User: How does this antibody Fv sit on its target, phosphoribosyl-ATP pyrophosphatase from Corynebacterium diphtheriae?

Target: MKNFDSLYHELAERAEKRPEGSGTVAALNSSLHTLGKKVIEEAGEVWLAAEYQSDAELAEEISQLMYWAQVIMIKRGLTPEDIYKYL

Starting design: VH: EVQLVQSGAEVKKPGSSVKVSCKASGGISSFLDISWVRQAPGQGLEWMGGINVFMDIRNYAQKFQGRVTITADESTSTAYMELSSLRSEDTAVYYCARSKQSYFDDRRYLRSWGQGTLVTVSS VL: NFMLTQPHSVSESPGKTVTISCTRSSGSIGKFIVYWYQQRPGSAPTTVIYRNSKKASGVPDRFSGSIDSSSNSASLTISGLKTEDEADYYCQSTVNNSFYMVFGGGTKLTVL

A model of the two together, with the target as the first chain:
């Protein structure tokens, strides 16, 4: 079962190994502008799910928002520890 | 839940065009993400293309490149698929479906589907 | 380019288990996500399995999805088969450049 830390380590491994056909590698090759738009789009999906969809659908949208935030972290060289100091 | 309602059945002549609409309700119109899939009588599903309004992305299957145009109108939360130079083999049920990008593979899948629009191309 | 190959039809008795295969012609199936759709006669398709093995909302527990890297295939398994499970079933996957969707040819499930 994944959590924020274990997801980060999985994505960081993909960033290092760059396996063929990886969507994360393709995302990392895109601009910060594109990644910023993905975060905003996914935040909109969370909003829609919170108002109109099931708990399971909302939880999936929140998990996808976490994913896109972590892609930005990797591209900018941030770790989960860098985030936790502000909690 | 986002609901998709498509325009009604159409009968067209070869060489003409058809424009099928797909209205989404219960969603945020700037985040509209719609794929188009058709199904000829007795045949399987065939992906035609899609649009993501917010990302300003349009993608078309190579088979339909040059004949299909997919657009959206944010003010009405409606996507459109226009297929030109119609032939009898374009007779099919045309579906729109809300698509979503998978977060691990940057791949799309289809979530909820419209009811389908029968387009009949006959001389 | 790649193809997804499904058997044209399968049949089985109520209460039994059926498995519908989906074989990818090129590229490793384990690298790409597989989705499954159910289409009852006269109706639009619905999603039953996403991300290889996750059930969509409202899908009975008797539906399951799996990947077999050795045969380069995905499987949809329906246990405790019911007559309402009669439908066409399609697998779907992608190519390397992410935006294209490829459907399998479809499998007609008959419950006898």
């Amino acid at each position: 079962m994944k959590n924020f830390d274990s997801l980060y380590h999985e994505l960081a491994e993909r960033a290092e190994k760059r396996p063929e056909g990886s969507g994360t590698v393709a995302a990392l090759n895109s601009s910060l502008h594109t990644l910023g738009k993905k975060v905003i789009e996914e935040a909109g999906e969370v909003w829609l799910a919170a108002e109109y969809q099931s708990d399971a659908e909302l939880a999936e949208e929140i998990s996808q928002l976490m994913y896109w935030a972590q892609v930005i972290m990797i591209k900018r060289g941030l770790t989960p520890e860098d985030i936790y100091k502000y909690l | 839940e986002v609901q998709l309602v498509q325009s009604g059945a159409e009968v067209k002549k070869p060489g003409s065009s058809v424009k099928v609409s797909c209205k989404a309700s219960g969603g945020i119109s700037s985040f509209l993400d719609i794929s188009w899939v058709r199904q000829a009588p007795g045949q399987g599903l065939e992906w035609m293309g899609g649009i993501n309004v917010f990302m300003d992305i349009r993608n078309y299957a190579q088979k339909f490149q040059g004949r299909v145009t997919i657009t959206a109108d944010e003010s009405t939360s409606t996507a459109y698929m226009e297929l030109s130079s119609l032939r009898s083999e374009d007779t099919a049920v045309y579906y729109c479906a809300r698509s979503k990008q998978s977060y691990f593979d940057d791949r799309r899948y289809l979530r909820s589907w419209g009811q389908g629009t029968l387009v009949t191309v006959s001389s | 380019n790649f193809m997804l190959t499904q058997p044209h039809s399968v049949s089985e008795s109520p209460g039994k288990t059926v498995t519908i295969s989906c074989t990818r012609s090129s590229g490793s199936i384990g690298k790409f996500i597989v989705y499954w759709y159910q289409q009852r006669p006269g109706s639009a398709p619905t999603t039953v399995i996403y991300r290889n093995s996750k059930k969509a909302s409202g899908v009975p527990d008797r539906f399951s999805g799996s990947i077999d890297s050795s045969s380069n295939s995905a499987s949809l398994t329906i246990s405790g088969l019911k007559t309402e499970d009669e439908a066409d079933y399609y697998c779907q996957s992608t190519v390397n450049n992410s935006f294209y969707m490829v459907f399998g040819g479809g499998t007609k499930l008959t419950v006898l």

Advisor: The structures and outcomes here are computed predictions of the interface, not measurements. Numbering runs sequentially along each chain, without an antibody scheme.

The Fv lies across acidic helices. Heavy-chain R98, K100 and R111 form salt bridges among target E42, E45 and E61. Heavy-chain I28, F31, F54 and M55 cover the target stretch from K37 to W47, while heavy-chain Y103 and F104 reach target Y67 and L7, respectively. Light-chain Y50 hydrogen-bonds to target E60.

User: What is the net effect on binding of heavy-chain I28->V + N52->D + F54->I + light-chain K55->R?

Advisor: A large predicted gain, making this the running best. Heavy-chain D52 trades a hydrogen bond to target E41 for a salt bridge with K38. Heavy-chain V28 adds target L48, and heavy-chain I54 meets target K38 instead of I40. Light-chain R55 only grazes the target. The pose also shifts, so no single mutation earns the credit.

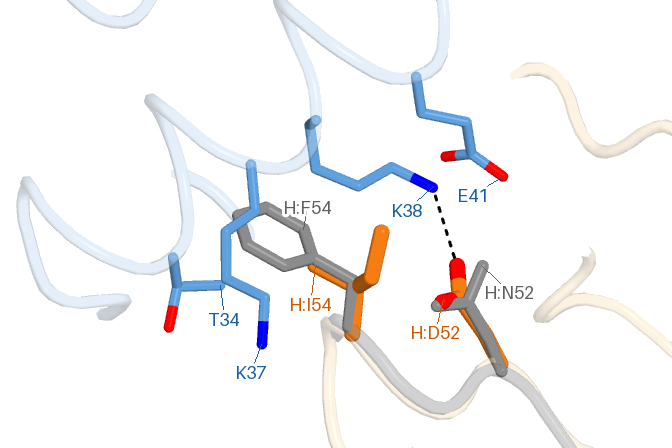
Heavy-chain F54->I + N52->D near target K37, K38 and E41, with old side chains gray, new ones orange and target residues blue. Dashes in these pictures mark polar contacts in a single prediction; the text counts only contacts that most of the models share.

User: Does heavy-chain M55->L + F104->L outperform the running best?

Advisor: No, it is predicted to underperform. Heavy-chain L55 keeps target K38 but loses A27 and W68, while heavy-chain L104 stops packing against target E10, L11 and R14. Leucine may lack methionine's reach and phenylalanine's broad face.

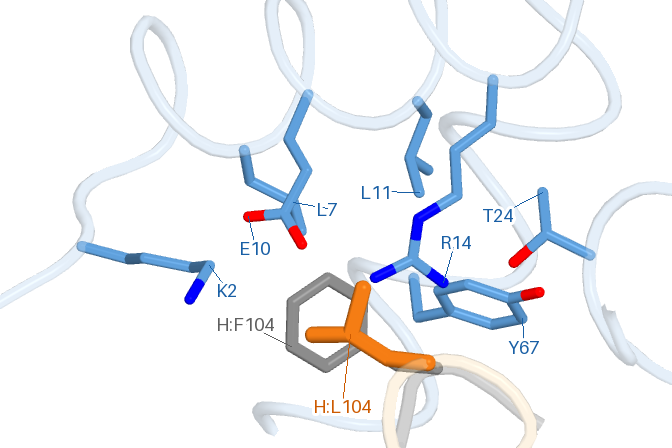
Heavy-chain F104->L beside target L7, E10, L11 and R14.

User: Heavy-chain K100->A + light-chain S57->R would impair recognition. True?

Advisor: True, according to the prediction. Alanine removes the salt bridges to target E42 and E61, which probably outweighs the arginine's new contacts with target Y52 and Q53.

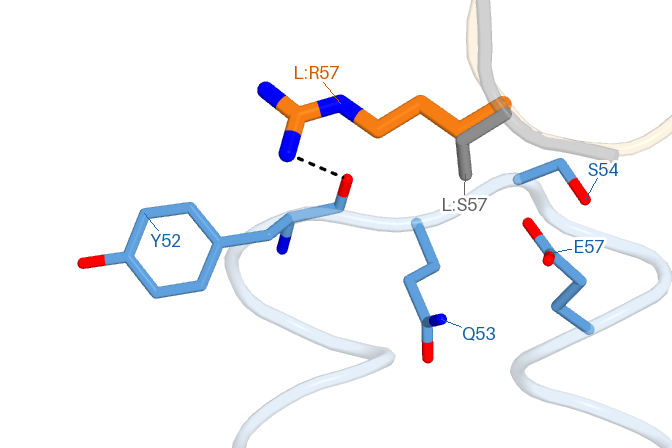
Light-chain S57->R near target Y52, Q53, S54 and E57.

User: Is heavy-chain G27->R + D52->S likely to gain or lose affinity?

Advisor: It is expected to lose affinity. Arginine merely brushes target L48, as glycine does, while serine gives up the salt bridge to target K38, the likelier cause.

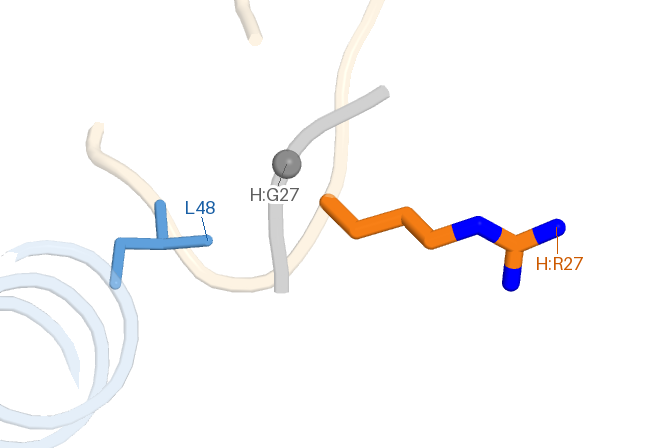
Heavy-chain G27->R beside target L48.

User: Briefly: heavy-chain Y103->I and binding?

Advisor: Predicted to impair it. Isoleucine keeps target Y67 and picks up S63 and R14, but loses G23 and W68. Neighboring heavy-chain F104 also loses target L7, E10 and L11, suggesting a disturbed CDR-H3 loop.

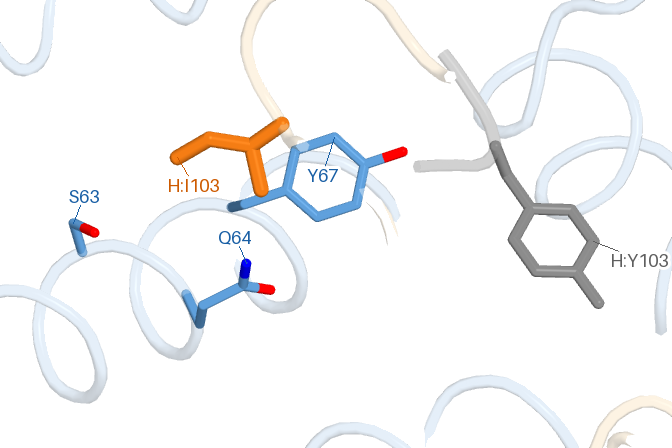
Heavy-chain Y103->I near target S63, Q64 and Y67.

User: Tell me what heavy-chain R111->H does to affinity.

Advisor: It lowers predicted affinity. Salt bridges to target E45 and E61 give way to a hydrogen bond with Q53. Shorter and mostly neutral, histidine seems poorly suited to spanning those glutamates.

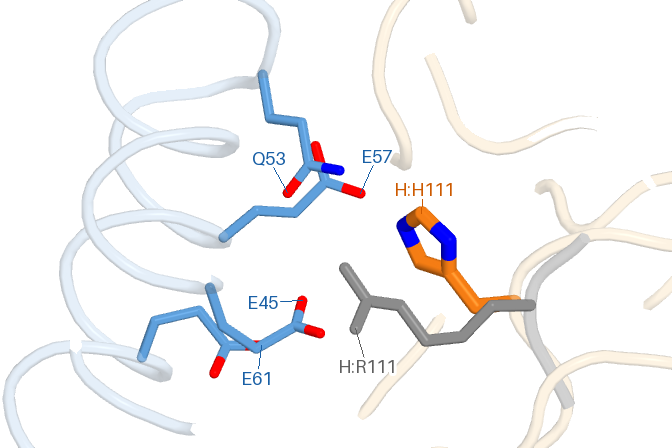
Heavy-chain R111->H among target E45, Q53, E57 and E61.

User: What is the net effect of heavy-chain R98->Y?

Advisor: A net loss in modelled binding. Tyrosine touches and hydrogen-bonds to target E45, but the salt bridge is gone, so charge appears to matter here.

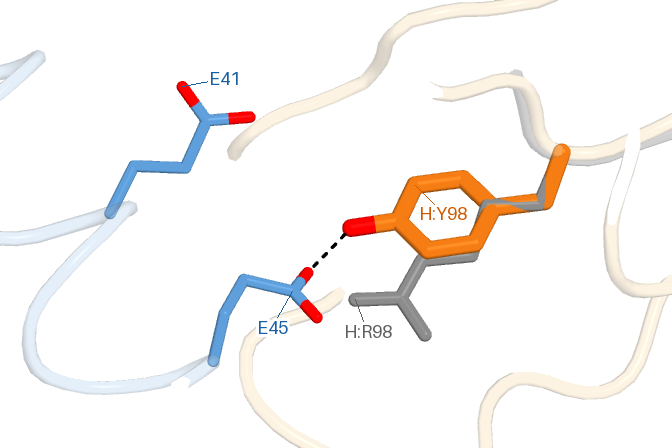
Heavy-chain R98->Y beside target E41 and E45.

User: Does heavy-chain V28->A + Y109->E + light-chain R51->N + N97->D beat the running best?

Advisor: No, its predicted binding is weaker. Alanine loses the packing against target G44 and W47. Target E60 loses both its hydrogen bond from heavy-chain Y109 and its salt bridge from light-chain R51, and light-chain D97 scarcely reaches target G21. These costs cannot be separated.

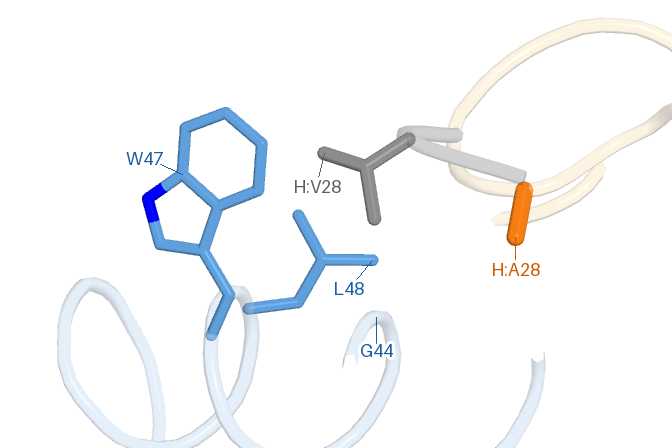
Heavy-chain V28->A near target G44, W47 and L48.

User: Heavy-chain M55->K + light-chain Y50->W + R51->H + K54->I would impair recognition. True?

Advisor: True, modelled recognition suffers. Heavy-chain K55 leaves target A27, K38 and W68 for A26, and heavy-chain D52 loses its salt bridge. Light-chain W50 drops hydrogen bonds to the target backbone, and light-chain H51 holds target E60 without a salt bridge. Light-chain I54 keeps the contact with target A56.

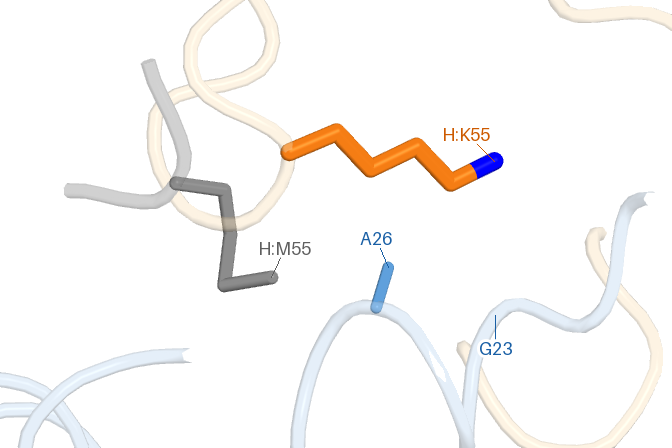
Heavy-chain M55->K near target G23 and A26.

User: Assess whether heavy-chain M55->V + light-chain S57->N gains or loses affinity.

Advisor: A large loss is predicted. Valine no longer reaches target A27, and asparagine loses serine's hydrogen bonds to target S54 and E57. Some packing against target W47 and K37 goes too, though the contacts only partly explain so large a drop.

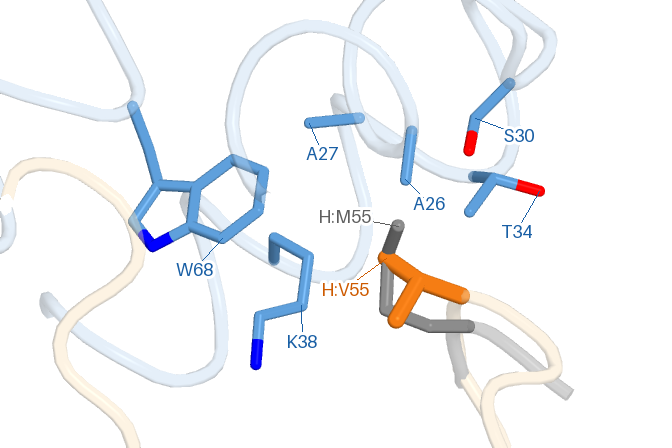
Heavy-chain M55->V near target A27, K38 and W68.

User: Briefly: heavy-chain Q101->N + Y103->I + D106->H + light-chain Y50->K and binding?

Advisor: Predicted to impair it severely. Heavy-chain H106 loses the hydrogen bond to target G23. Light-chain K50 gains salt bridges with target E57 and E60 but sacrifices tyrosine's packing and hydrogen bonds to the target backbone. Heavy-chain N101 and I103 keep their predecessors' contacts here. The added charge pairs apparently cannot offset the losses.

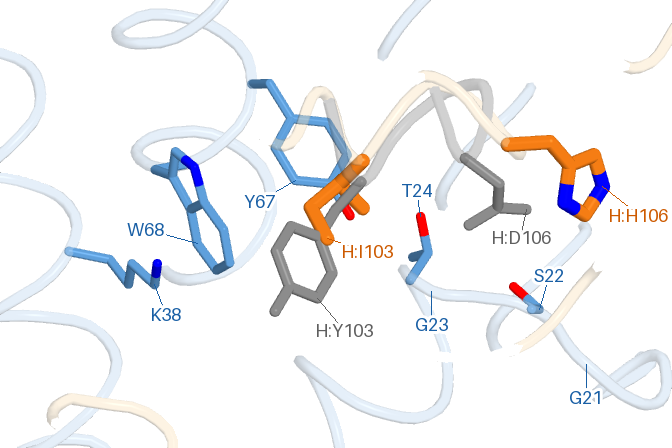
Heavy-chain Y103->I + D106->H near target G21, G23, Y67 and W68.

User: Tell me what heavy-chain Y103->S does to affinity.

Advisor: It lowers computed affinity. Tyrosine rests against target G23, Y67 and W68, whereas serine only skims Q64 and Y67, probably being too small for the space.

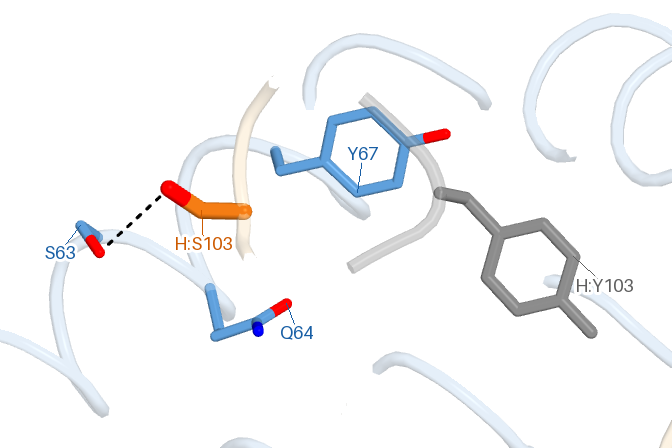
Heavy-chain Y103->S near target S63, Q64 and Y67.

User: What is the net effect of heavy-chain V28->L?

Advisor: Essentially none is predicted, so valine stays. Leucine keeps target G44 and L48 and exchanges W47 for E45, apparently an even trade.

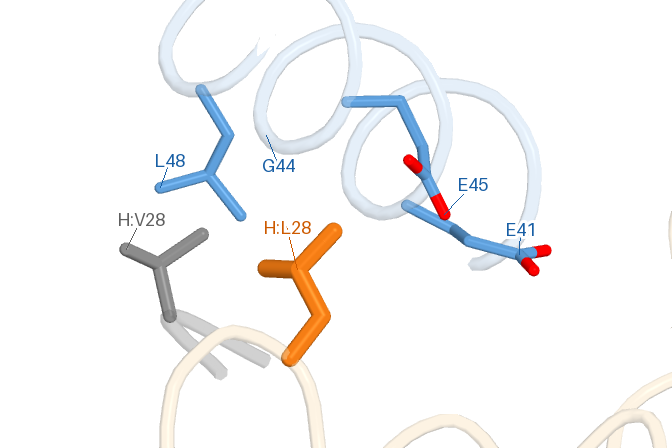
Heavy-chain V28->L near target G44, E45 and L48.

User: Does heavy-chain R98->K outperform the running best?

Advisor: No, they are predicted to perform alike, and arginine stays. Lysine preserves the salt bridge to target E45 that tyrosine loses, supporting a need for positive charge.

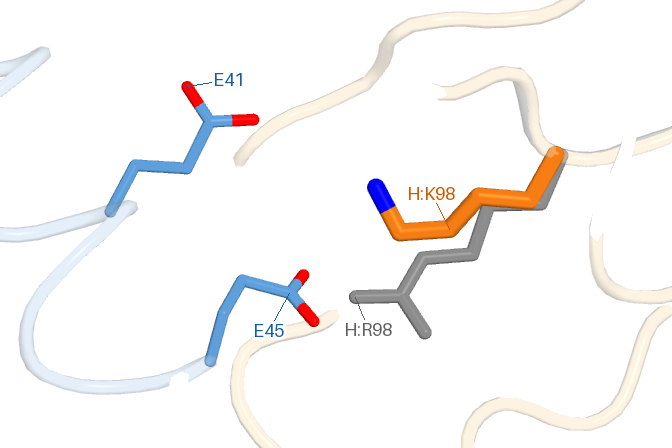
Heavy-chain R98->K beside target E41 and E45.

User: Heavy-chain F104->Y would impair recognition. True?

Advisor: Not true; predicted recognition improves, and this variant becomes the running best. The ring keeps its packing and adds hydrogen bonds to target K2 and E10, presumably through the new hydroxyl.

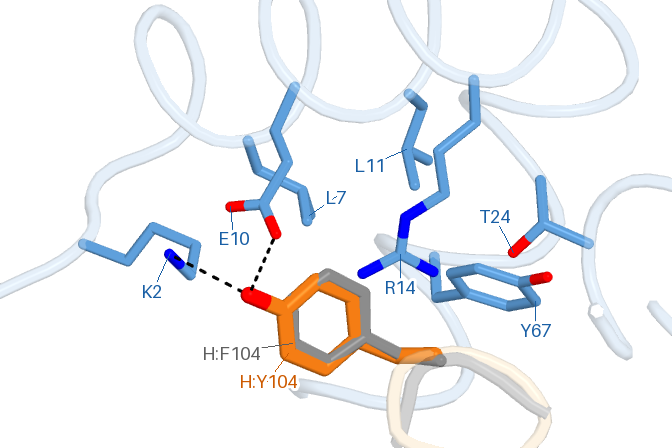
Heavy-chain F104->Y among target K2, L7, E10 and R14.

User: Is heavy-chain S102->N + R108->S likely to gain or lose affinity?

Advisor: It is expected to gain, and both mutations carry forward. Their own contacts do not explain why, since neither position engages the target much before or after. Heavy-chain Y103 gains backbone hydrogen bonds with target T24 and Y67, so the loop may settle better.

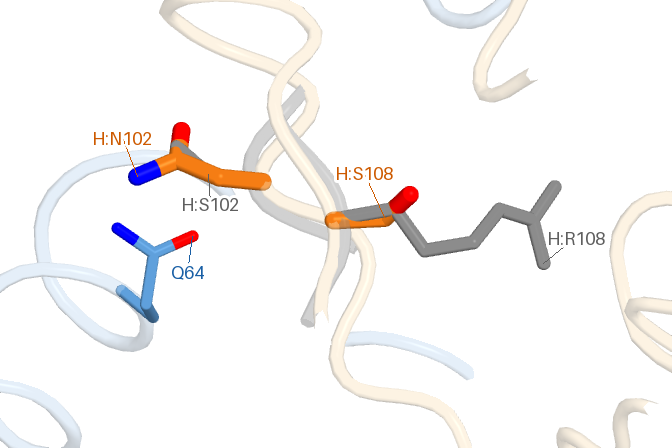
Heavy-chain S102->N + R108->S with target Q64.

User: Briefly: heavy-chain G26->M + N102->T + Y104->E + R111->Y and binding?

Advisor: Predicted to impair it. Glutamate loses most of the ring's packing, and heavy-chain Y111 loses the salt bridges to target E45 and E61. Heavy-chain positions 26 and 102 make little contact either way.

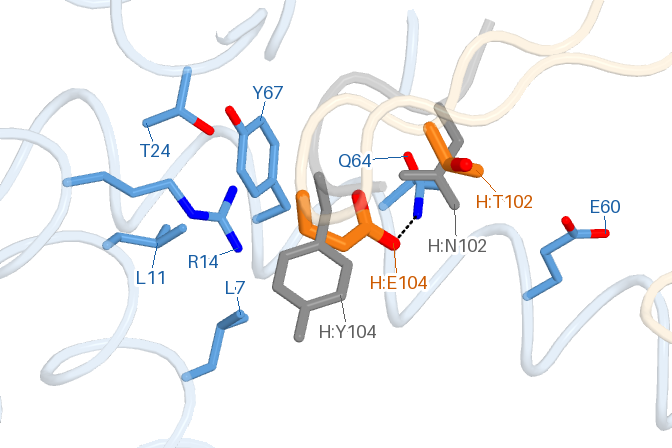
Heavy-chain Y104->E + N102->T near target R14, E60, Q64 and Y67.

User: Which design is best overall, and what does this target want?

Advisor: The best combines heavy-chain I28->V + N52->D + F54->I + S102->N + F104->Y + R108->S + light-chain K55->R, and its predicted binding is far better than the starting design's.

Its sequence: VH: EVQLVQSGAEVKKPGSSVKVSCKASGGVSSFLDISWVRQAPGQGLEWMGGIDVIMDIRNYAQKFQGRVTITADESTSTAYMELSSLRSEDTAVYYCARSKQNYYDDRSYLRSWGQGTLVTVSS VL: NFMLTQPHSVSESPGKTVTISCTRSSGSIGKFIVYWYQQRPGSAPTTVIYRNSKRASGVPDRFSGSIDSSSNSASLTISGLKTEDEADYYCQSTVNNSFYMVFGGGTKLTVL

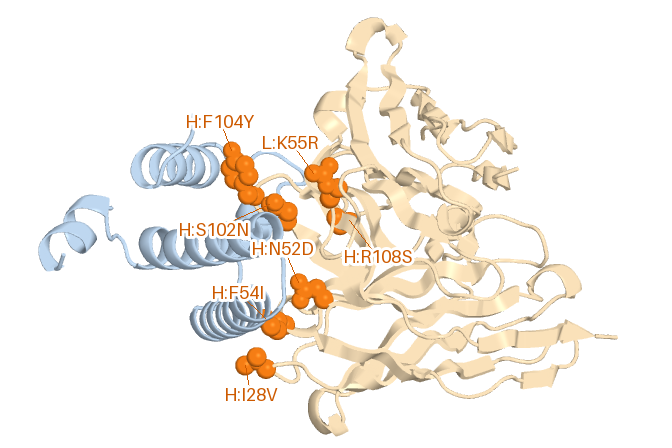
The final complex, with the target pale blue, the binder pale orange and side chains that differ from the start as orange spheres.

The predictions favor positive side chains at heavy-chain 98, 111 and probably 100, facing target E42, E45 and E61, with an acid at heavy-chain 52 likely helping opposite target K38. They favor tyrosines at heavy-chain 103 and 104, which offer broad packing and, at 104, extra side-chain hydrogen bonds. Valine or leucine suits heavy-chain 28.

Less certainly, because these change only alongside other mutations, they favor heavy-chain I54 and M55 for packing, and heavy-chain D106 and Y109 and light-chain Y50 and S57 for polar contacts. They disfavor removing the charges that face the glutamates, shrinking the CDR-H3 rings, and giving up hydrogen bonds to the target backbone.